The target is a bacterial WYL domain-containing protein.

Target sequence: MQRQALPPDFEETRDTTAQDLESVPDINLDAVHMLERCMAEYHIAEVDYAEPDDRPATIRIRPAFIRTSKARNLVAWGFPVGADHWIDLRLDRIRDVRDTGEVFQPRW

Starting nanobody, numbered sequentially along the chain: DVQLVESGGGLVQPGGSLRLSCAASESISSIRFMAWYRQGPGEQRELVAVISSFGTPIYADSVKGRFTISRDNAKNMVYLLMSNLRPEDTAVYYCNRFRRGPWGQGTQVTVSS

This is the structural model for those sequences.
Amino acid sequence: MQRQALPPDFEETRDTTAQDLESVPDINLDAVHMLERCMAEYHIAEVDYAEPDDRPATIRIRPAFIRTSKARNLVAWGFPVGADHWIDLRLDRIRDVRDTGEVFQPRW
Amino acid sequence: DVQLVESGGGLVQPGGSLRLSCAASESISSIRFMAWYRQGPGEQRELVAVISSFGTPIYADSVKGRFTISRDNAKNMVYLLMSNLRPEDTAVYYCNRFRRGPWGQGTQVTVSS
């Protein structure tokens, strides 16, 4: 199985700090916890997400990791089901997360 | 209400180590995020570390690489292992659920030669 390259802007991100977390008080922590579970168990997550124009979307994703962006947003990176590229999801736009129980093989 | 009792503080020389303990009155296995905070003299309480059941622990920049948060759900304990302590780590340390109150009495850590 060939490993995937890191996201194109990964080097502009950094590890999340306590101060980063405290700066974003409106994160749905139950959803983040479920997303972290999916990352640890290698389960596909179903994410209810608010797009930039507040349009609701449901995204099935193979979640990989959470980092802090250059703009100081907490973002989860992963591969959407059926996609061949990375996406990032801002944690403050995640409305809900469900563990589908479907197992995937991480390529990162 | 979950009662949380901090212990393990004391007086230590710079460069020393301490392990703080947080004992919960109830099972913590259902508590998703546990945290350590500290408050130095005349300062606001600040977040030091956060741990969930699954994710990588998150630390304040000032303690990253020196402090380790861990949890033992079977014993209803949360720990903070502090190494290479510095005078600026002097504070009352508090354990709690992340973004929750009320606060216990904490445990005093004093780093002084």

All structures and outcomes below are model predictions, and none has been checked by experiment.

## Step 1: Position 98

Phe98→Tyr, in the binder's CDR3, was predicted to boost binding. The phenylalanine had rested against target Leu21 and Leu29. Tyrosine kept those contacts and also reached target Glu22, packing against it and forming a hydrogen bond. A ring with a hydroxyl seems well suited to a site where leucines border a carboxylate. The swap was carried forward.

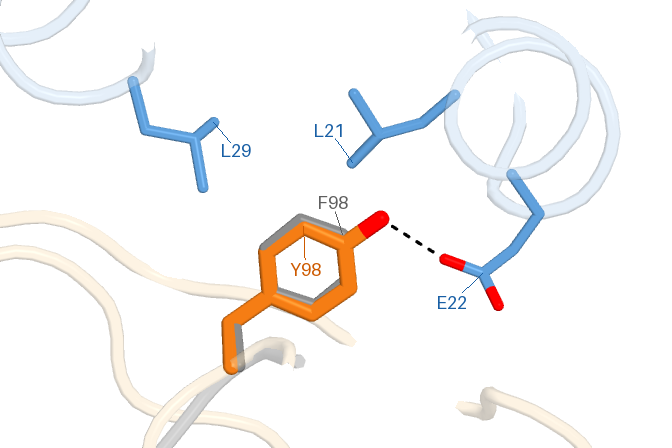
Phe98→Tyr beside target Leu21, Glu22 and Leu29, with the old side chain in gray, the new one in orange and target residues in blue. Each close-up shows one of several predicted models, with close polar atoms joined by dashes; the discussion ignores those that don't recur across predictions.

## Step 2: Positions 98 and 99

Tyr98→His/Arg99→Val was a far poorer predicted binder than the best design so far, and the model could not place it reliably. In CDR3, Arg99 had formed a salt bridge with target Glu22 and hydrogen bonds to the backbone of target Leu21, Val24 and Pro25. Valine can do neither with its side chain, and histidine offers the leucines less nonpolar surface than tyrosine. Either loss could have mattered.

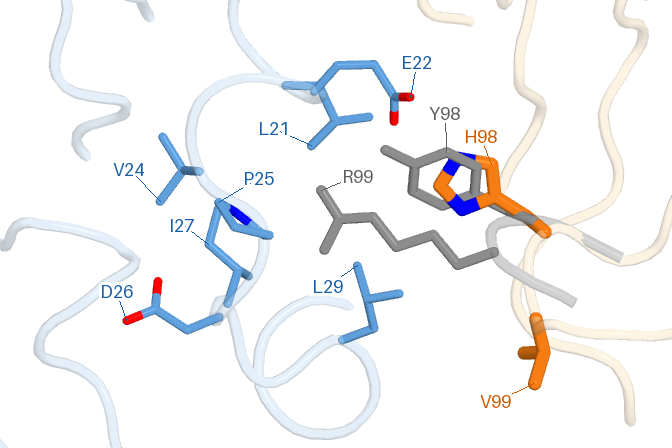
Tyr98→His/Arg99→Val laid onto the earlier pose, near target Leu21, Glu22, Val24, Pro25 and Leu29.

## Step 3: Positions 57 and 98

With Pro57→Lys/Tyr98→Phe, predicted affinity was much lower, and no dependable pose emerged. Restoring Phe98 removed the hydroxyl that had bonded to target Glu22, but the starting design had docked without it. That points to Lys57, the only remaining difference from the start. Pro57 had no consistent contact with the target, so its role may have been to hold CDR2 in shape.

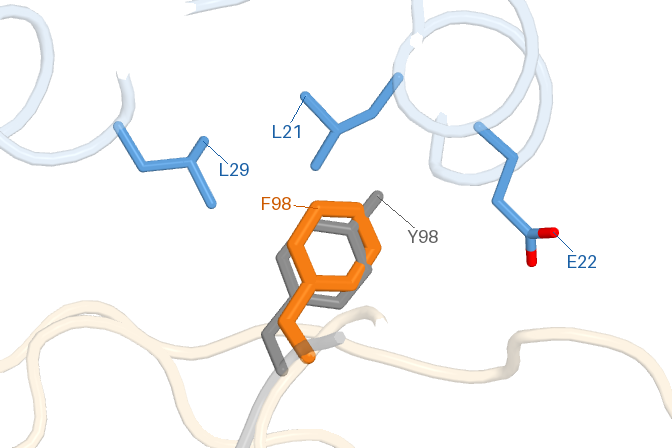
The Tyr98→Phe swap beside target Leu21, Glu22 and Leu29.

## Step 4: Positions 52 and 54

The CDR2 pair Ser52→Met/Phe54→Tyr was computed to be favorable. Ser52 had hydrogen-bonded to target Glu36, whereas methionine packed against both Val32 and Glu36 on the same helix. Tyr54 kept the phenylalanine's contacts with target His33, Glu36, Arg37 and Ala40, extended to Glu41, and bonded to Glu36 through its backbone.

Nearby, binder Ser53 gained hydrogen bonds to target His33 and Glu36, while binder Phe33 traded contact with target His33 for Val32. CDR2 appeared to sit more snugly along the helix, though this step could not divide the credit between the swaps. Both were kept.

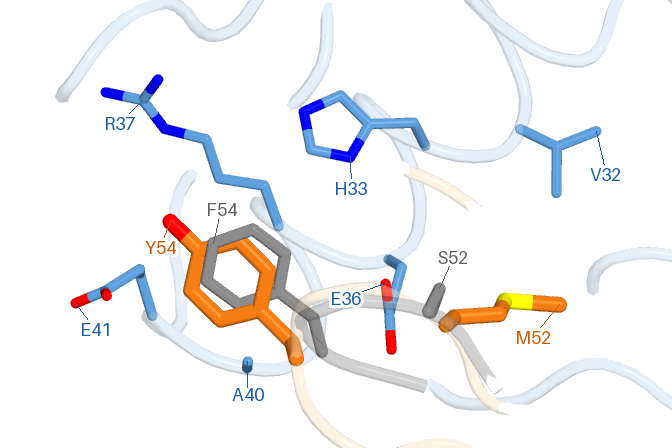
Ser52→Met/Phe54→Tyr along target Val32, His33, Glu36, Arg37, Ala40 and Glu41.

## Step 5: Position 33

Phe33→Tyr, in CDR1, was inferior by the score. The binder's phenylalanine had lain against target Leu29 and Val32. Tyrosine held on to Leu29, exchanged Val32 for target His33, and hydrogen-bonded to the His33 backbone and to Glu36. Binder Ile58 also picked up target Ala18.

However, binder Met52 lost target Val32, and binder Ser53 lost its bonds to His33 and Glu36. The added hydroxyl probably made its own bonds at the expense of the CDR2 fit, and Phe33 stayed.

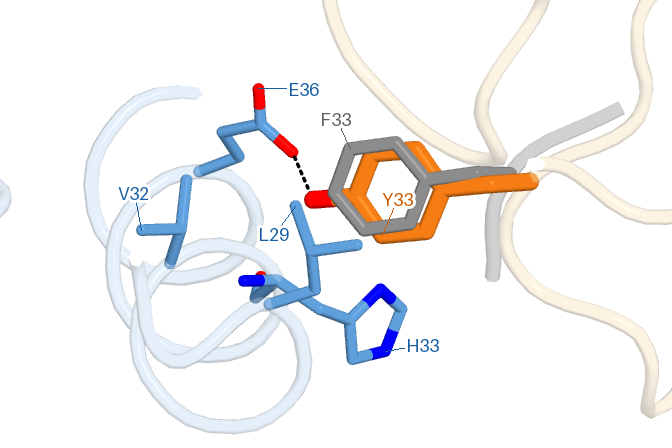
Phe33→Tyr among target Leu29, Val32, His33 and Glu36.

## Step 6: Position 59

Tyr59→Phe left predicted affinity essentially unchanged. This CDR2 residue met target Ala18 through a hydrogen bond between the two backbones, which phenylalanine preserved. The hydroxyl apparently added little, and the swap was not adopted.

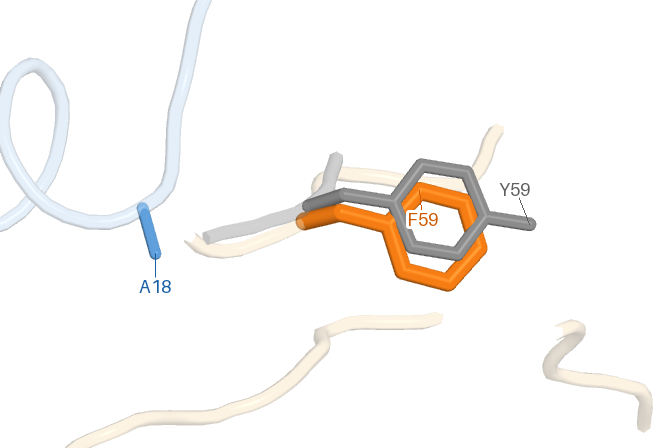
Tyr59→Phe near target Ala18.

## Step 7: Position 53

Ser53→Leu, in CDR2, gave a better predicted binder. Serine had hydrogen-bonded to target His33. Leucine packed against that histidine instead and kept the backbone bond to target Glu36, while binder Phe33 regained its own contact with target His33. Covering the imidazole ring with nonpolar groups was plausibly worth more than a small polar contact that water could replace. This became the best design so far.

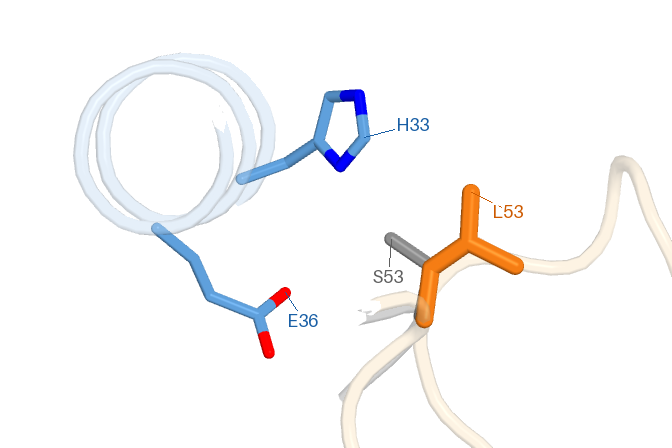
Ser53→Leu beside target His33 and Glu36.

## Step 8: Position 33

Phe33→Ile was predicted to diminish binding sharply. The binder's ring had spanned target Leu29, Val32 and His33, but isoleucine only grazed Leu29. In CDR3, Arg99 also lost its bond to the backbone of target Val24. Hydrophobicity alone seemed insufficient here, since the shorter, branched side chain lacked the ring's reach and flat face.

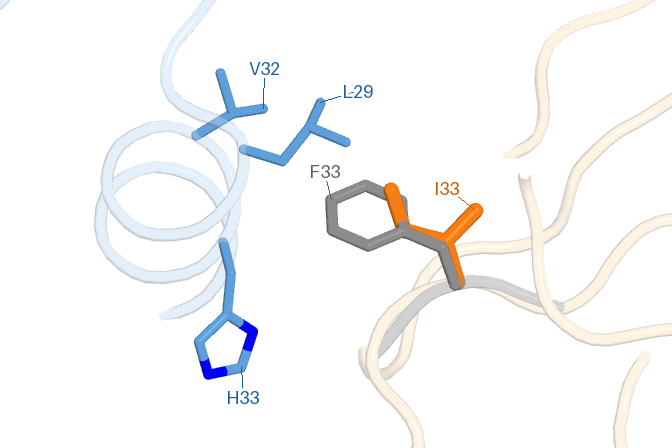
Phe33→Ile facing target Leu29, Val32 and His33.

## Step 9: Positions 33 and 59

Predicted affinity was lower for Phe33→Trp/Tyr59→Glu. Tryptophan packed against target Leu29 and Val32 and bonded to the Leu29 backbone, but it missed target His33, and binder Leu53 lost its backbone bond to target Glu36. Glu59 retained the main-chain link to target Ala18.

The larger ring may have nudged CDR2 out of place. A new negative charge near an acidic stretch of the target could also have hurt, so neither swap could be singled out.

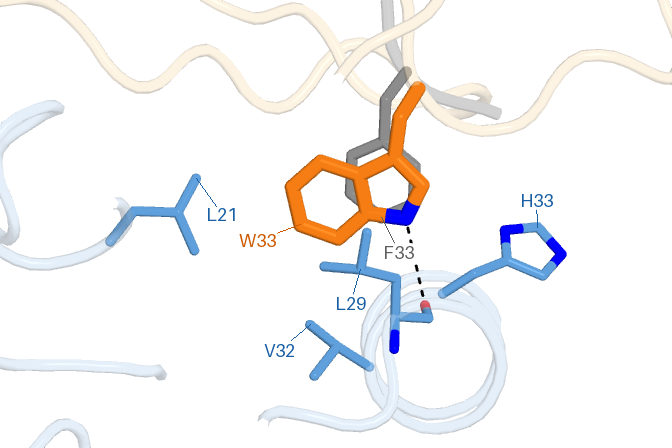
The Phe33→Trp swap among target Leu21, Leu29, Val32 and His33.

## Step 10: Position 59

Tyr59→Leu was about level with the best design so far by the score. The backbone bond to target Ala18 survived again. Framework Lys64 stopped packing against target Asp15, at no evident cost. Position 59 did not seem to need an aromatic ring, but leucine offered no gain and tyrosine stayed.

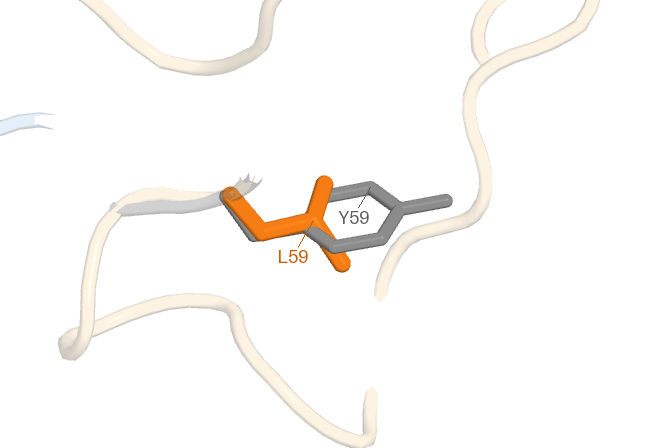
Tyr59→Leu, with no target residue close enough to be drawn.

## Step 11: Positions 53 and 55

Leu53→Tyr/Gly55→Tyr was computed to be strongly unfavorable, leaving the binder without a credible placement. Both original residues had bonded to target Glu36 through their backbones, and Leu53 had also covered target His33. Glycine permits turn geometries that other residues adopt poorly, so replacing it may have distorted CDR2. Crowding by either new ring was also possible.

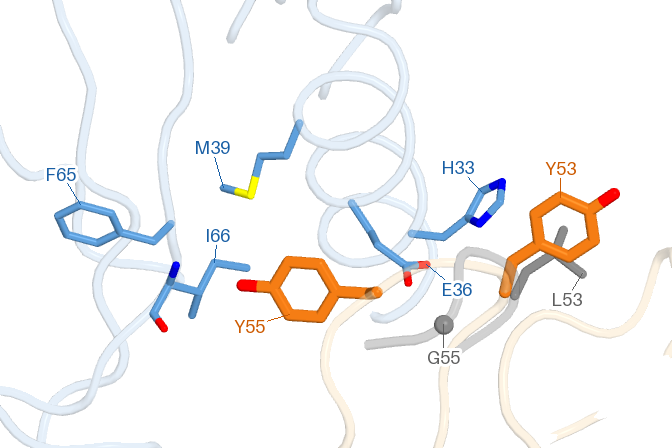
Leu53→Tyr/Gly55→Tyr laid onto the earlier pose, near target His33, Glu36, Met39, Phe65 and Ile66.

## Step 12: Position 32

Arg32→Lys, in CDR1, made no appreciable difference to predicted binding. Lysine reproduced the arginine's salt bridge with target Asp30 and its packing against target His33, although neighboring binder Phe33 lost touch with that histidine. Either long, positively charged side chain appeared adequate, and Arg32 was retained.

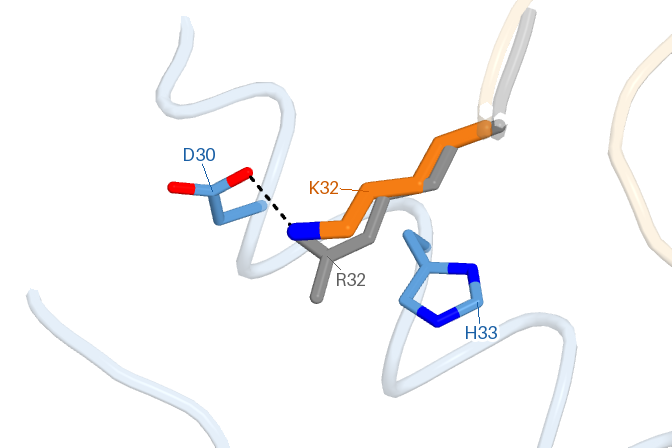
Arg32→Lys beside target Asp30 and His33.

## Step 13: Positions 50 and 52

By the score, Val50→Trp/Met52→His was far inferior, and its position on the target was uncertain. In CDR2, Val50 had only brushed target Leu21, while Met52 had lain against target Val32 and Glu36. A light contact need not mean there is room for tryptophan, and histidine is stiffer and more polar than methionine. Their separate effects could not be told apart.

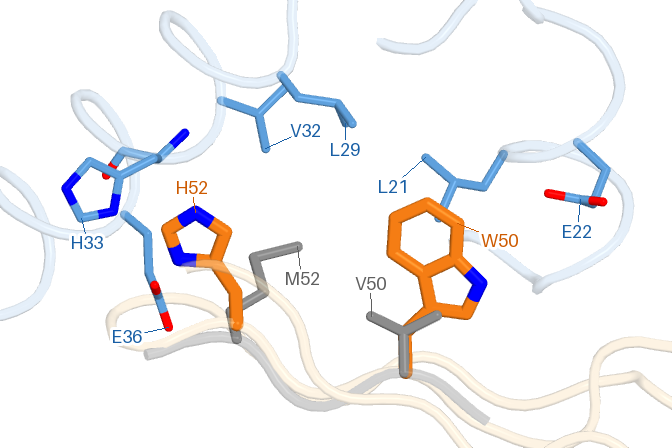
Val50→Trp/Met52→His laid onto the earlier pose, near target Leu21, Leu29, Val32, His33 and Glu36.

## Step 14: Position 52

Met52→Arg made a much poorer predicted binder. Although methionine had touched the acidic target Glu36 as well as Val32, arginine found no lasting partner, and the binder shifted on the target. Binder Phe33 lost target Val32, and binder Leu53 and Tyr54 lost their backbone bonds to Glu36. The site probably could not accommodate a bulky charged group, even with a glutamate close by.

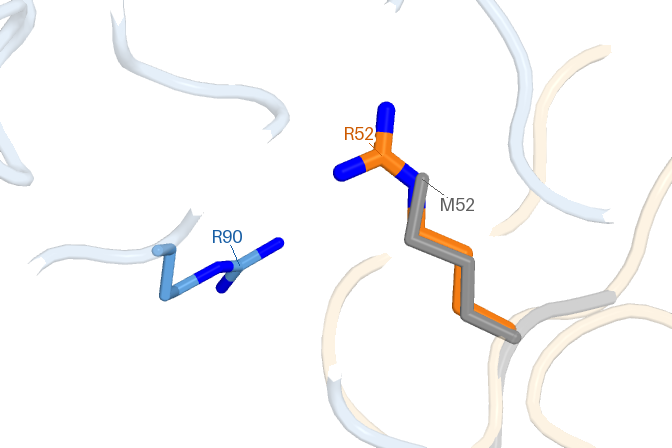
Met52→Arg with the old binder laid onto the new pose, and target Arg90 drawn.

## Step 15: Position 54

For Tyr54→Asn, predicted affinity was far lower, with no trustworthy complex to inspect. The tyrosine had stretched along the target helix across His33, Glu36, Arg37, Ala40 and Glu41. Asparagine can form hydrogen bonds, but it was presumably too small and polar to cover that surface.

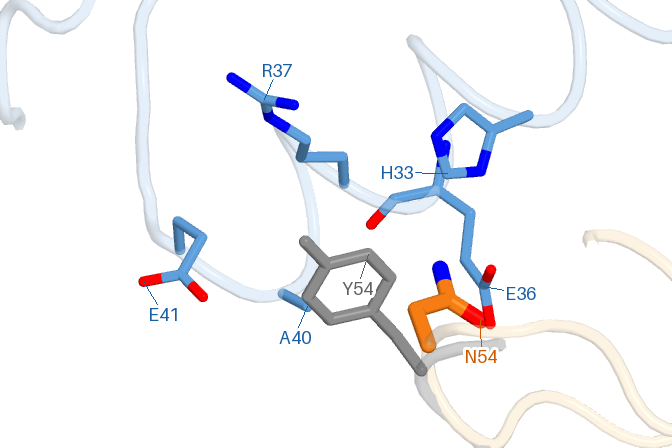
Tyr54→Asn laid onto the earlier pose, facing target His33, Glu36, Arg37, Ala40 and Glu41.

## Step 16: Position 54

Tyr54→Val was also predicted to diminish binding greatly, and again the model settled on no convincing pose. Valine is nonpolar but too short to span the helix from target His33 to Glu41. Since both phenylalanine and tyrosine had supported docking, the likely requirement was a broad aromatic side chain.

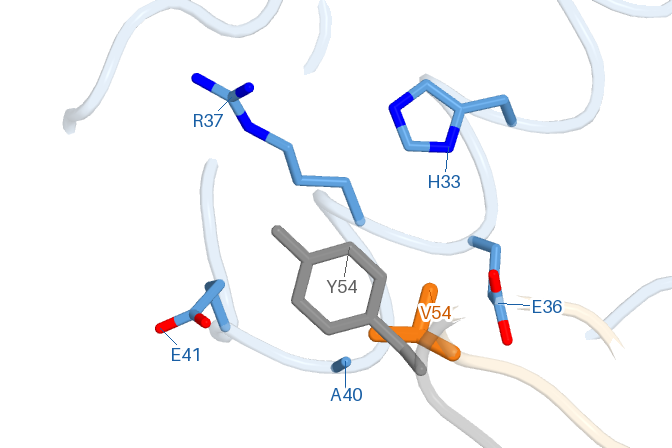
Tyr54→Val laid onto the earlier pose, facing target His33, Glu36, Arg37, Ala40 and Glu41.

## Step 17: Position 52

The reversion Met52→Ser was computed to be highly unfavorable. Serine recovered its original hydrogen bond to target Glu36 but gave up methionine's packing against Val32 and Glu36. Binder Leu53 and Tyr54 lost their backbone bonds to Glu36, and Tyr54 no longer reached target Glu41.

This isolated Met52 as important in the current design. Together with the arginine result, it suggested that a flexible, nonpolar side chain here seats the rest of the loop.

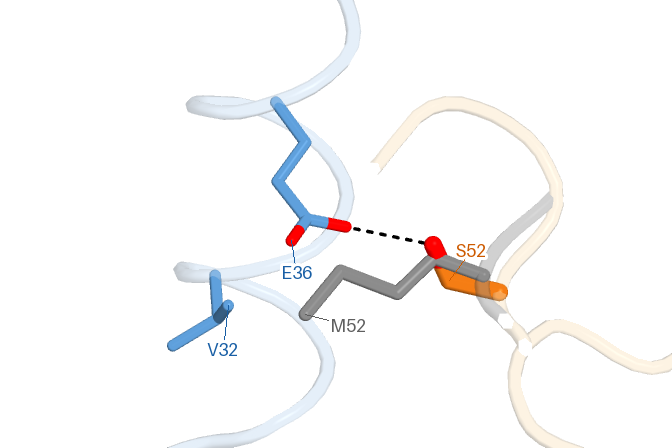
Met52→Ser beside target Val32 and Glu36.

## Step 18: Positions 56 and 99

Thr56→Lys/Arg99→Val had much lower predicted affinity and could not be docked with confidence. In CDR2, Thr56 had packed against target Glu36 and bonded to it through both backbone and side chain, a close arrangement that lysine might not reproduce despite its complementary charge. Valine again removed the arginine's links to target Glu22 and the nearby backbone. The pairing left the effect of Lys56 unresolved.

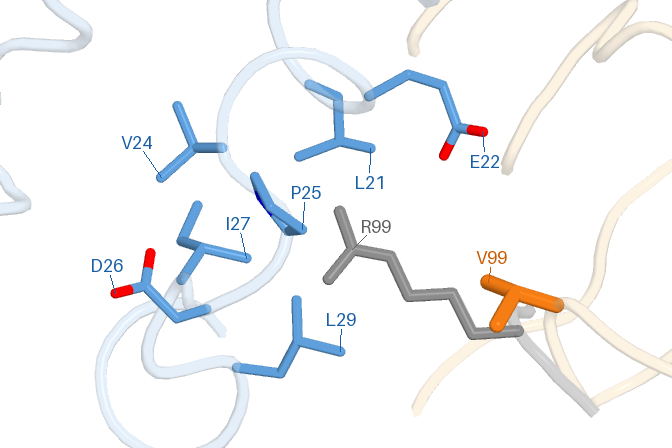
The Arg99→Val swap laid onto the earlier pose, near target Leu21, Glu22, Val24, Pro25 and Leu29.

## Step 19: Position 99

On its own, Arg99→Leu was greatly inferior by the score and yielded no reliable pose. Leucine might in principle pack against target Pro25, as arginine had, but it cannot pair with Glu22 or donate side-chain hydrogen bonds to the backbone of Leu21, Val24 and Pro25. The guanidinium group thus appeared to anchor CDR3, and its loss may have been enough to explain both Val99 variants.

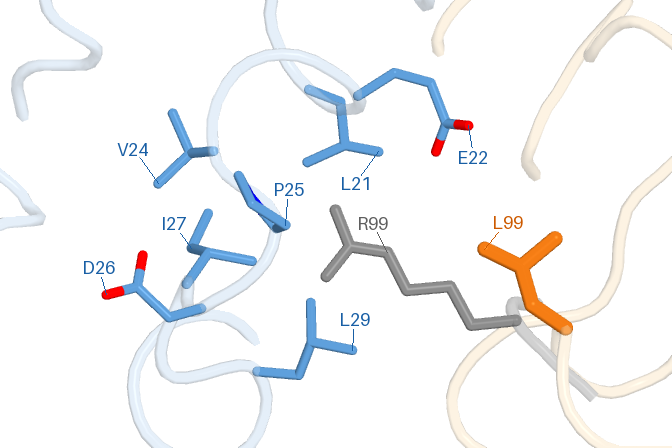
Arg99→Leu laid onto the earlier pose, near target Leu21, Glu22, Val24, Pro25 and Leu29.

## The resulting design

The best design overall came from step 7 and carried Ser52→Met/Ser53→Leu/Phe54→Tyr/Phe98→Tyr. It was a far better predicted binder than the starting nanobody, with a confidently modelled interface.

Final sequence: DVQLVESGGGLVQPGGSLRLSCAASESISSIRFMAWYRQGPGEQRELVAVIMLYGTPIYADSVKGRFTISRDNAKNMVYLLMSNLRPEDTAVYYCNRYRRGPWGQGTQVTVSS

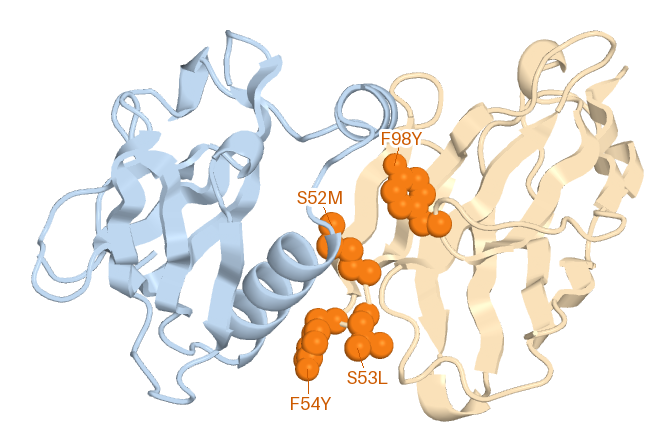
The final complex, with the target in pale blue, the binder in pale orange and the side chains that differ from the start as orange spheres.

## What the target wants

Along the target helix from Leu29 to Glu41, the predictions favored close nonpolar packing. That meant binder Phe33 over Leu29, Val32 and His33, Met52 against Val32 and Glu36, Leu53 on His33, and an aromatic ring at binder position 54 reaching toward Ala40 and Glu41. These side chains appeared to position the backbone of binder residues 53 to 56, along with the Thr56 hydroxyl, for hydrogen bonding to target Glu36.

Around target Leu21 to Pro25, the predictions favored Arg99, which engaged both Glu22 and the backbone, and Tyr98, which combined leucine packing with a bond to Glu22. There was more latitude elsewhere. Arginine or lysine at binder position 32 paired with target Asp30, and tyrosine, phenylalanine or leucine at position 59 preserved the backbone link to target Ala18.

The predictions argued against replacing Arg99 with a nonpolar residue, shrinking position 54, putting serine or arginine at 52, or putting isoleucine or tyrosine at 33. Changes at binder Val50, Gly55, Thr56 and Pro57, and tryptophan at 33, appeared only in unfavorable pairs and warrant caution. Across the series, a new hydrogen bond or a complementary charge was not enough in itself, and the model preferred side chains that fitted while leaving CDR2 seated against Glu36.